A tyrosine on one helix of FMP46, a putative mitochondrial redox protein from Saccharomycetaceae, lay in the middle of the site facing a 91-residue minibinder. Every structure and outcome described here was computed, with nothing measured in a laboratory.

Target sequence: MSMFRTLQRQPRTISLFTHDLENSRPCLSILEYLKSHTTNRFDLELSTKFPTLDQVHYMNAINPMILRAQIPHLTKIMKLKSYDPLFGSQLSDCVTKGFWNKEAPLWVDWEKKALGTDLQSIKELLEKD

Starting binder: DTEIVLPGLSISLWEDPYGNSRLFIIVIDENGNRYVFYFIRSGDKVFYFDPSLDKRYLVSKEDIEDLKETLRRLLKRFGEEIIEFVFKFLD

Predicted structure:
């Protein structure tokens, strides 16, 4: 049995990383869009925590330009130890400390290997389905 | 650090600060299907990383042969040198 084929059968997951689930209009608009389009297409995962080091490396390989805009000091962060308190810390604290851009959330489609920070980009991705 | 970029193929190999090697592969097949592989080598062990679960899966000896078969099929059109580069990491 192939581990590779087993892992490729995982549900399509789209993660939304956001510092603010309640008051950020950009976050709320993307969240509403994702919720209204989840049925029979993907699992929506909401996170208010900074991604792990392994996830940061993965996302950087997908799209370094967008990721650098979302995560100030990305190059420095990618050199941190995997157990550094930054990883998995609250994104609201990361905004205060200057490690997360408060202007936008970050959506990631792990199956389609795409990421973005706005409503238009996630609409474009899902319309190609 | 090594980076190979061709139409329909992106391969990145680098070392993290702790001496682990990381190999990231994006390949697009003839039908336009996009495949992503992210391997992490720590010592003599190779892991496949699932980013949605944030989990590393040890790649067993049995899995290596099946994985190599899949990678050879996907990388065939880019040449044997590309296949050898990737297989060297898995060895």
């Amino acid at each position: 049995m192939s581990m590779f084929r087993t892992l490729q059968r995982q549900p399509r997951t789209i993660s939304l990383f956001t510092h603010d689930l309640e008051n950020s209009r950009p976050c709320l608009s993307i969240l509403e869009y994702l919720k209204s389009h989840t049925t029979n297409r993907f699992d929506l995962e909401l996170s208010t925590k900074f991604p792990t080091l392994d996830q940061v490396h993965y996302m950087n390989a997908i799209n370094p330009m967008i990721l650098r805009a979302q995560i100030p000091h990305l190059t420095k962060i990618m050199k941190l130890k995997s157990y550094d308190p930054l990883f998995g810390s609250q994104l609201s604290d990361c905004v205060t400390k200057g490690f997360w851009n408060k202007e936008a959330p970050l959506w990631v489609d792990w199956e389609k290997k795409a990421l973005g920070t706005d409503l238009q980009s996630i609409k474009e991705l899902l319309e190609k389905d | 650090d090594t980076e190979i970029v061709l139409p329909g193929l992106s391969i990145s190999l680098w070392e993290d600060p702790y001496g682990n090697s990381r190999l990231f592969i994006i390949v697009i097949d003839e039908n336009g299907n996009r495949y992503v592989f992210y391997f992490i080598r720590s010592g003599d062990k190779v892991f496949y990383f699932d980013p949605s679960l944030d989990k590393r899966y040890l790649v067993s000896k049995e899995d290596i042969e099946d994985l190599k078969e899949t990678l050879r099929r996907l990388l065939k059109r880019f040449g044997e040198e590309i296949i050898e580069f990737v297989f060297k990491f898995l060895d």

That tyrosine, Tyr58, and its helical neighbours Asp54, Gln55, His57 and Ala61 met the binder's strands. The target's amino-terminal Met3, Phe4 and Leu7 offered a separate, hydrophobic patch.

The first mutant changed binder proline 51 to methionine and leucine 67 to histidine. The loop proline had rested on target Tyr58 and Trp110, its backbone hydrogen-bonded to Gln55, while the helical leucine touched Phe4. The modelled interface deteriorated sharply. No reliable binding pose remained, perhaps because the loop lost rigidity or a polar ring suited Phe4 poorly.

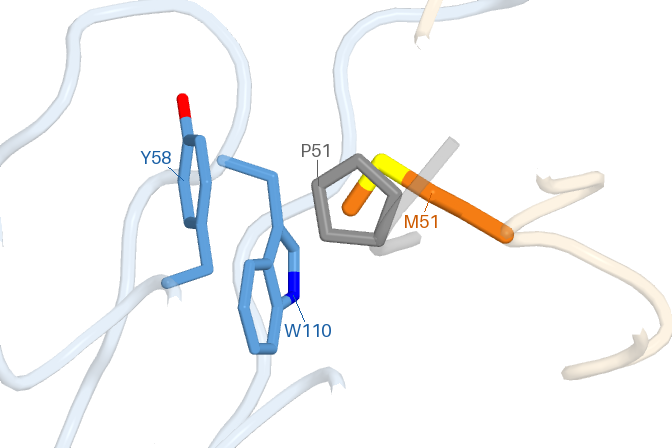
Proline 51 to methionine, with the old side chain gray, the new one orange, and target Tyr58 and Trp110 blue. The close-ups each come from a single predicted structure, whose polar contacts are dashed; some don't hold up in repeat predictions, and the text doesn't count them.

Arginine 34 to glutamate was paired with aspartate 66 to asparagine. The arginine had grazed target Lys112 and Lys113, and the aspartate had hydrogen-bonded to Ser2. The modelled interface deteriorated, leaving the binder's placement uncertain. Although an acid near lysines might seem favourable, the contacts did not explain this result.

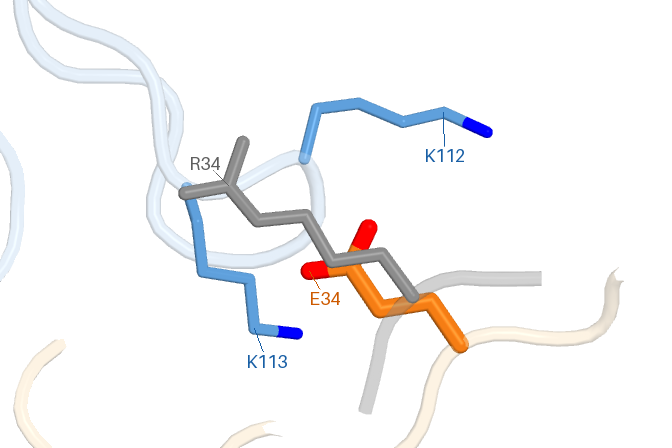
Arginine 34 to glutamate, beside target Lys112 and Lys113.

Tyrosine 38 to tryptophan altered a strand residue lying against target His57 and Tyr58, while threonine 70 to valine altered a helix position without a consistent partner. Together they made the modelled interface deteriorate. No dependable pose emerged, possibly because the larger indole did not fit against the target helix.

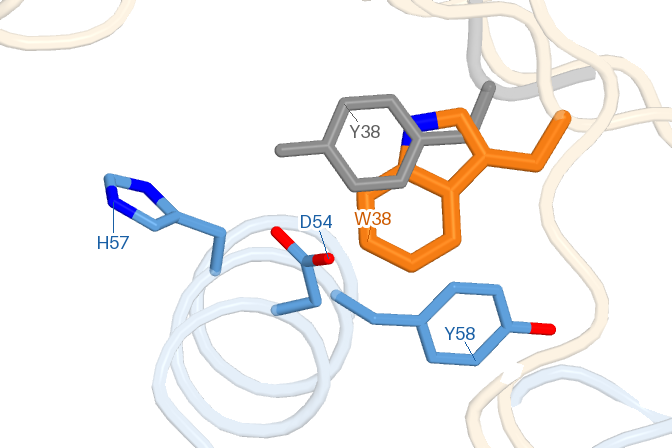
Tyrosine 38 to tryptophan, near target Asp54, His57 and Tyr58.

Serine 52 to glutamine lengthened a loop residue that touched target Trp110. The modelled interface improved, and this became the best design so far. Gln52 kept that contact and hydrogen-bonded to target Thr13 and Glu45, suggesting that its amide reached partners too distant for serine.

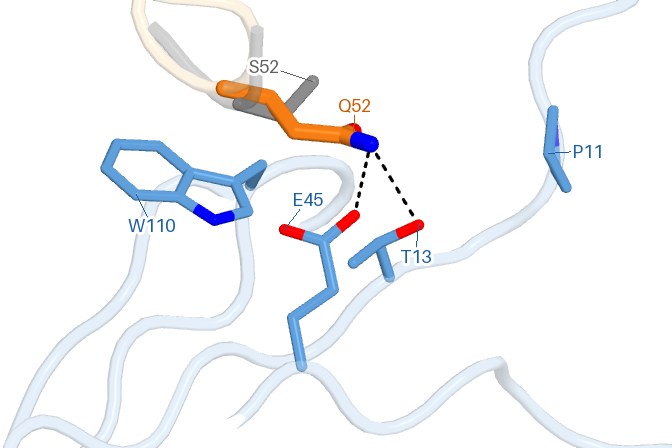
Serine 52 to glutamine, among target Pro11, Thr13, Glu45 and Trp110.

Onto that design went phenylalanine 24 to valine and valine 59 to leucine. The strand phenylalanine had contacted target Tyr58 and Ala61, and the loop valine Met3. The modelled interface improved, and both changes were carried forward. The new side chains only brushed the target, but binder Ile26 now met Ala61, while binder Arg34 and Asp63 bonded to the backbones of target Ile62 and Met3. Removing the ring may have let neighbours settle closer, though neither change was tested alone.

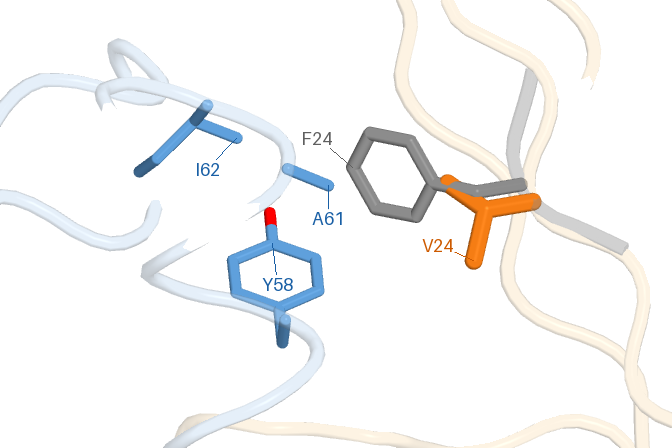
Phenylalanine 24 to valine, facing target Tyr58, Ala61 and Ile62.

Adjacent strand residues were changed next, tyrosine 48 to phenylalanine and phenylalanine 49 to glutamine. Tyr48 had leaned on target Phe4 and Leu7, and Phe49 on target Asp54 and Gln55. The modelled interface deteriorated greatly, with no credible pose. Loss of the hydroxyl at 48, the ring at 49, or both could have been responsible.

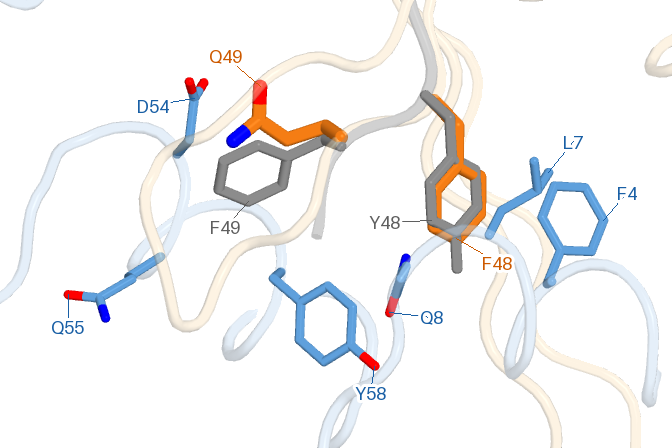
Tyrosine 48 to phenylalanine and phenylalanine 49 to glutamine, near target Phe4, Leu7, Asp54 and Gln55.

Tyrosine 48 to asparagine and tyrosine 57 to threonine replaced rings that shared target Leu7 and touched Phe4 and Met3, respectively. A large deterioration of the modelled interface followed, and the binder could not be placed reliably. Short polar side chains probably made poor cover for this hydrophobic patch.

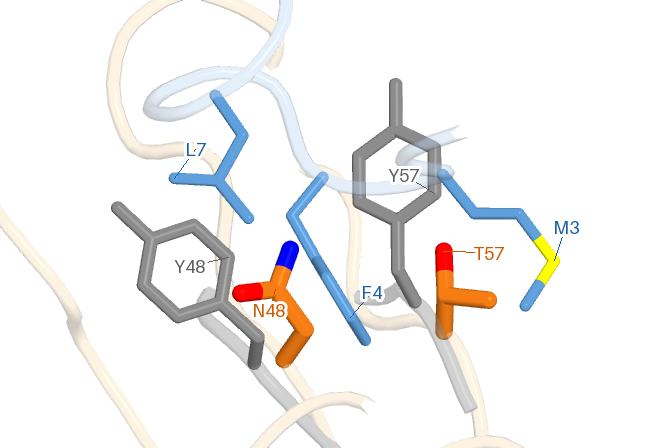
Tyrosine 48 to asparagine and tyrosine 57 to threonine, beside target Met3, Phe4 and Leu7.

Another mutant combined phenylalanine 49 to asparagine with leucine 67 to threonine. The former residue had contacted target Asp54 and Gln55, the latter Phe4. The modelled interface deteriorated severely. The pose became uncertain, plausibly because nonpolar surface was withdrawn from both parts of the site at once.

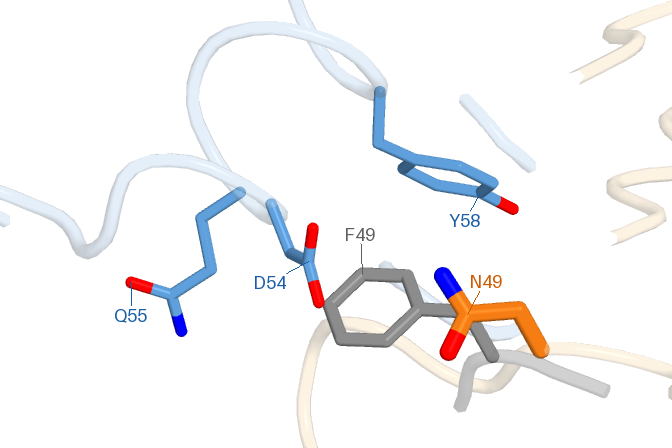
Phenylalanine 49 to asparagine, near target Asp54, Gln55 and Tyr58.

Isoleucine 26 to serine came with aspartate 50 to valine. On their respective strands, the isoleucine had touched target Ala61 and the aspartate had hydrogen-bonded to Gln10. The modelled interface improved greatly, making this the best design so far. Ser26 bonded to the backbone of Ala61, and Val50 met target Leu7. Binder Tyr38 also gained a hydrogen bond to target Asp54, and binder Phe49 regained Tyr58. A hydroxyl by exposed backbone and a hydrocarbon by leucine both seemed apt, but their contributions could not be separated.

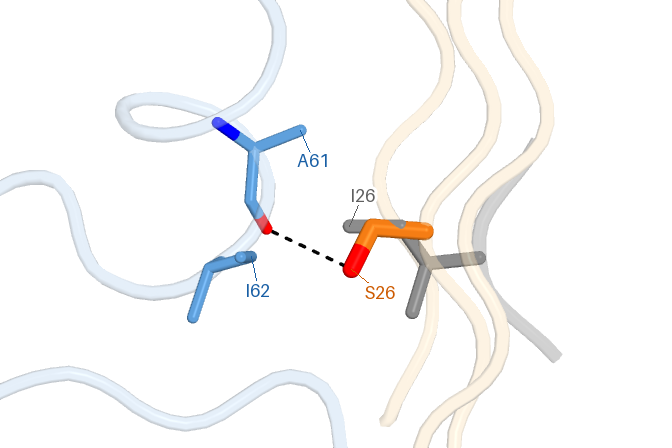
Isoleucine 26 to serine, beside target Ala61 and Ile62.

The binder's aspartate 54 was then changed to histidine. It had hydrogen-bonded to target Thr52 and touched Gln55, close to the like charge of the target's own Asp54. The modelled interface deteriorated. His54 bonded to target Glu45 and Gln55, but the Thr52 bond vanished, as did the backbone bond from binder Pro51 to Gln55. Those losses apparently outweighed any relief of repulsion.

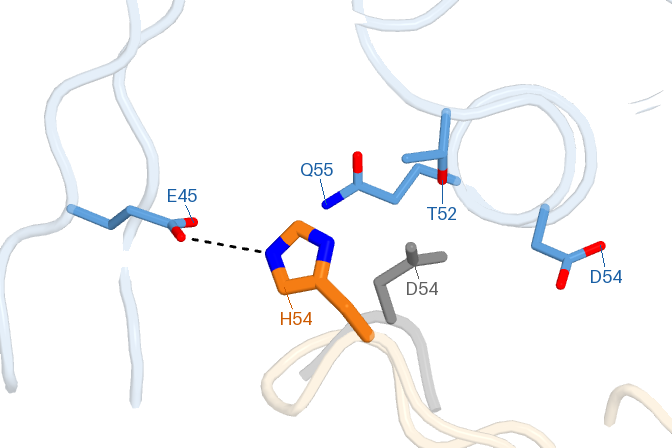
Binder aspartate 54 to histidine, among target Glu45, Thr52, Asp54 and Gln55.

Tyrosine 48 to tryptophan accompanied aspartate 66 to tyrosine. Tyr48 had contacted target Phe4 and Leu7, while Asp66 bonded to Ser2 and formed a salt bridge with Arg5. The modelled interface held level, and neither change was kept. Trp48 lay against target Met3, Thr6 and Leu7, and Tyr66 against Met3 and Phe4, so new packing may have offset the lost polar contacts.

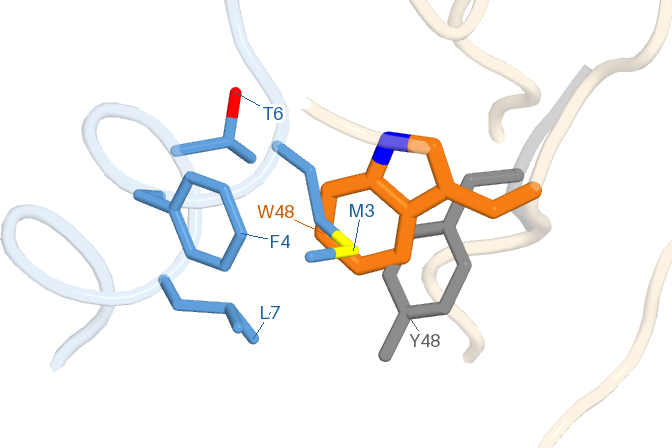
Tyrosine 48 to tryptophan, facing target Met3, Phe4, Thr6 and Leu7.

Tryptophan 14 to tyrosine and leucine 67 to valine shrank residues touching target His57 and Phe4, respectively. Little changed in the modelled interface, and the pair was set aside. Both contacts survived, and Tyr14 also reached target Met78. Preserving aromatic and aliphatic character was probably enough.

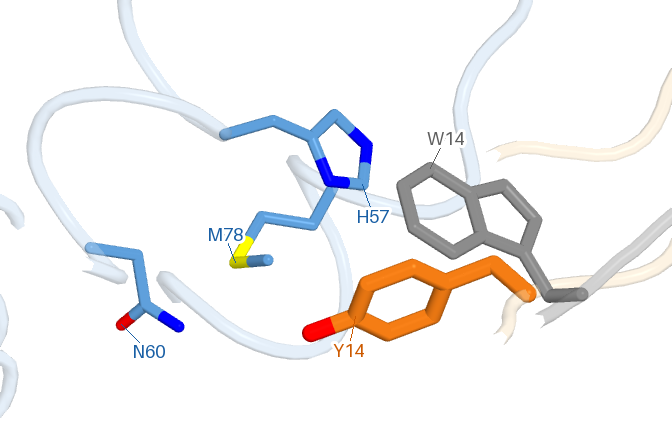
Tryptophan 14 to tyrosine, near target His57, Asn60 and Met78.

Next came tyrosine 18 to threonine and phenylalanine 37 to aspartate. The loop tyrosine had bonded to target Ser82 and rested on Tyr83, whereas the phenylalanine only skimmed Phe4. The modelled interface stayed much the same, and the mutant was not adopted. Thr18 hardly reached Tyr83 and Asp37 had no regular partner, suggesting that the original contacts were peripheral.

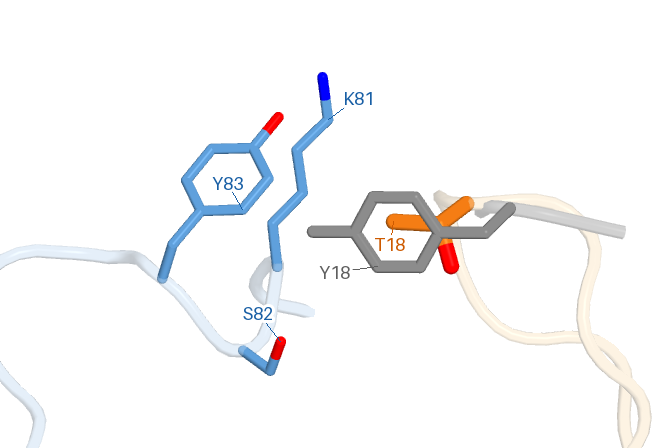
Tyrosine 18 to threonine, beside target Lys81, Ser82 and Tyr83.

Tyrosine 38 to lysine and proline 51 to asparagine both replaced neighbours of target Tyr58. The tyrosine had also engaged target Asp54 and His57, and the proline Gln55 and Trp110. The modelled interface deteriorated steeply, and no trustworthy pose was found. Flexible polar side chains presumably could not reproduce the rings' fit.

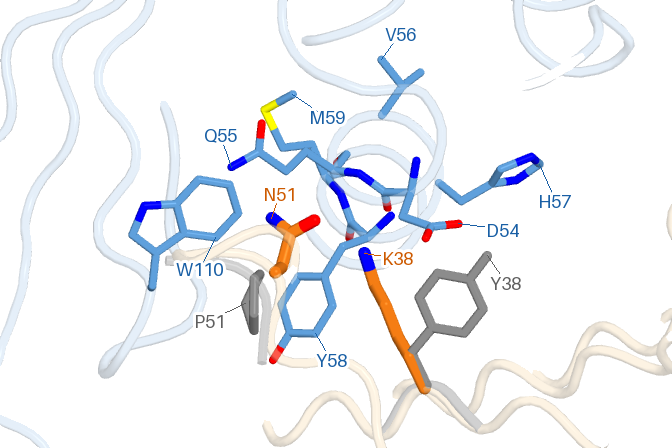
Tyrosine 38 to lysine and proline 51 to asparagine, laid onto the earlier design's pose near target Asp54, Gln55, Tyr58 and Trp110.

In the binder's helix, glutamate 62 to phenylalanine and leucine 67 to tryptophan enlarged residues touching target Ser2 and Phe4, respectively. Here the modelled interface deteriorated heavily. Phe62 found no lasting contact, and Trp67 reached target Phe4 and Leu7, while binder Tyr48 lost Phe4 and Tyr57 lost Leu7. The indole may have crowded those tyrosines away.

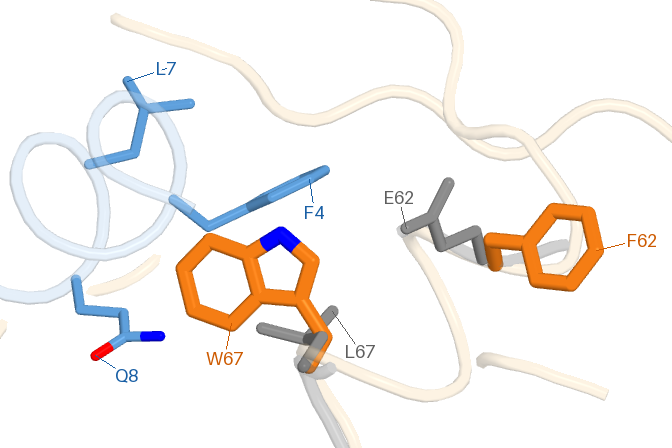
Leucine 67 to tryptophan and glutamate 62 to phenylalanine, with the old binder laid onto the new pose near target Phe4, Leu7 and Gln8.

Leucine 53 to glutamine was tried with aspartate 66 to tyrosine. The loop leucine had brushed target Gln10, and the aspartate had engaged Ser2 and Arg5. With the modelled interface essentially unchanged, the best design so far stood. Gln53 remained marginal, and Tyr66 lay on target Phe4, perhaps again exchanging polar bonds for packing.

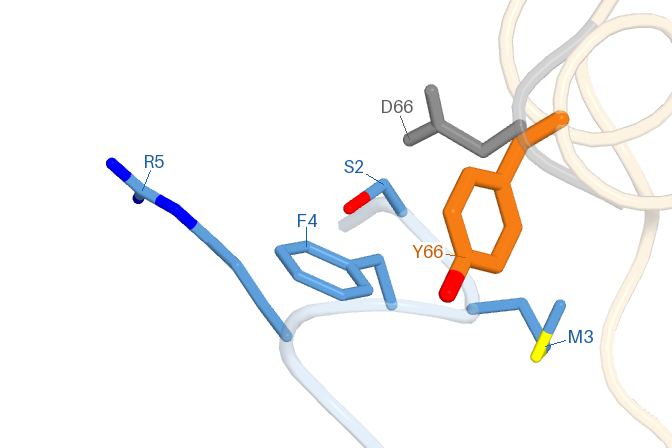
Aspartate 66 to tyrosine, near target Ser2, Met3, Phe4 and Arg5.

Glutamate 62 to glutamine neutralised a helix residue resting on target Ser2. The modelled interface was about as before, and the change was not retained. Gln62 made no persistent contact, implying that neither the charge nor its touch on Ser2 mattered much.

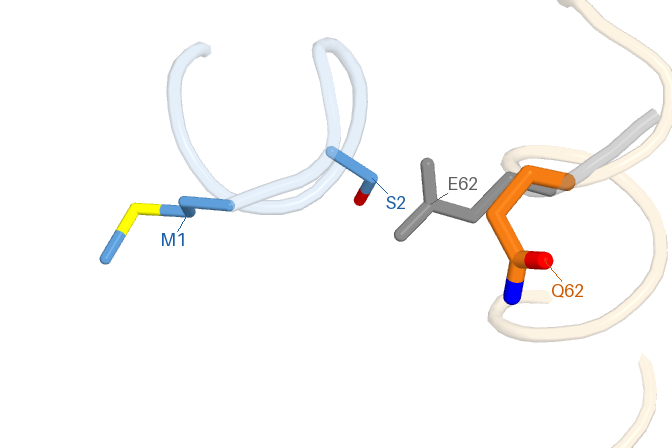
Glutamate 62 to glutamine, beside target Met1 and Ser2.

Tyrosine 38 to arginine was combined with tyrosine 48 to leucine. The first ring had met target Asp54, His57 and Tyr58, the second Phe4 and Leu7. The modelled interface deteriorated sharply, leaving no convincing pose. Any attraction between arginine and target Asp54 seemingly failed to compensate for losing both rings.

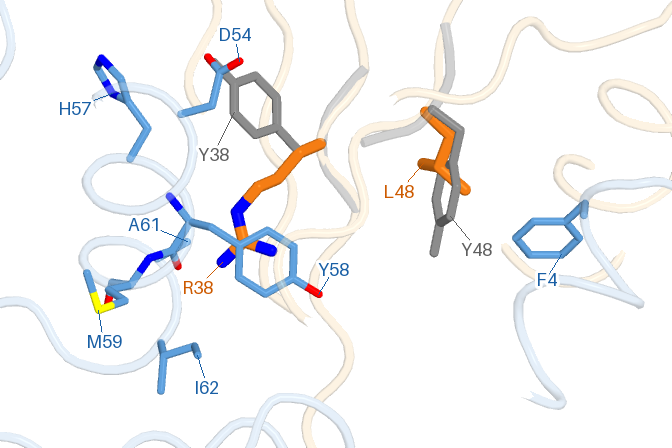
Tyrosine 38 to arginine and tyrosine 48 to leucine, laid onto the earlier design's pose near target Phe4, Asp54, His57 and Tyr58.

The best design overall carried serine 52 to glutamine, phenylalanine 24 to valine, valine 59 to leucine, isoleucine 26 to serine and aspartate 50 to valine. Its modelled interface was confidently predicted and greatly improved over the start.

Final binder: DTEIVLPGLSISLWEDPYGNSRLVISVIDENGNRYVFYFIRSGDKVFYFVPQLDKRYLLSKEDIEDLKETLRRLLKRFGEEIIEFVFKFLD

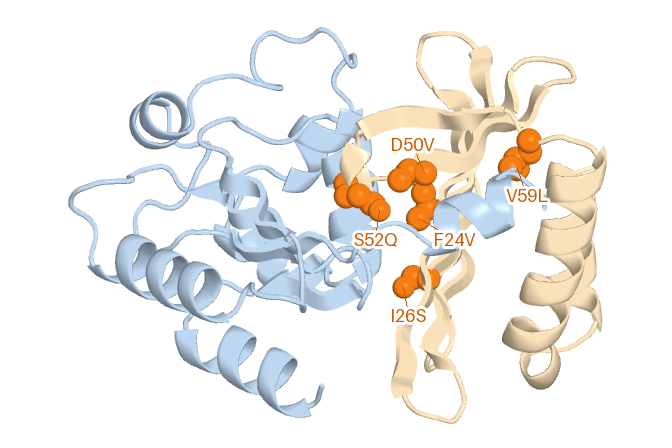
The final complex, with the target pale blue, the binder pale orange and side chains differing from the start as orange spheres.

The predictions favoured a binder that surrounded target Tyr58 with the rings of Tyr38, Phe49 and Pro51, and covered the amino-terminal patch with aromatics at 48 and 57 and modest aliphatic side chains at 50 and 67. They also favoured a small residue at binder position 24 and hydrogen-bonding groups nearby: serine at 26, glutamine at 52 and aspartate at 54. Binder positions 14, 18, 37, 53, 62 and 66 each tolerated some substitution. The changes to avoid were polar, nonaromatic replacements for the central rings, polar residues at 67, and tryptophan at 38 or 67, although these warnings all came from paired changes and remained inferences for any single position.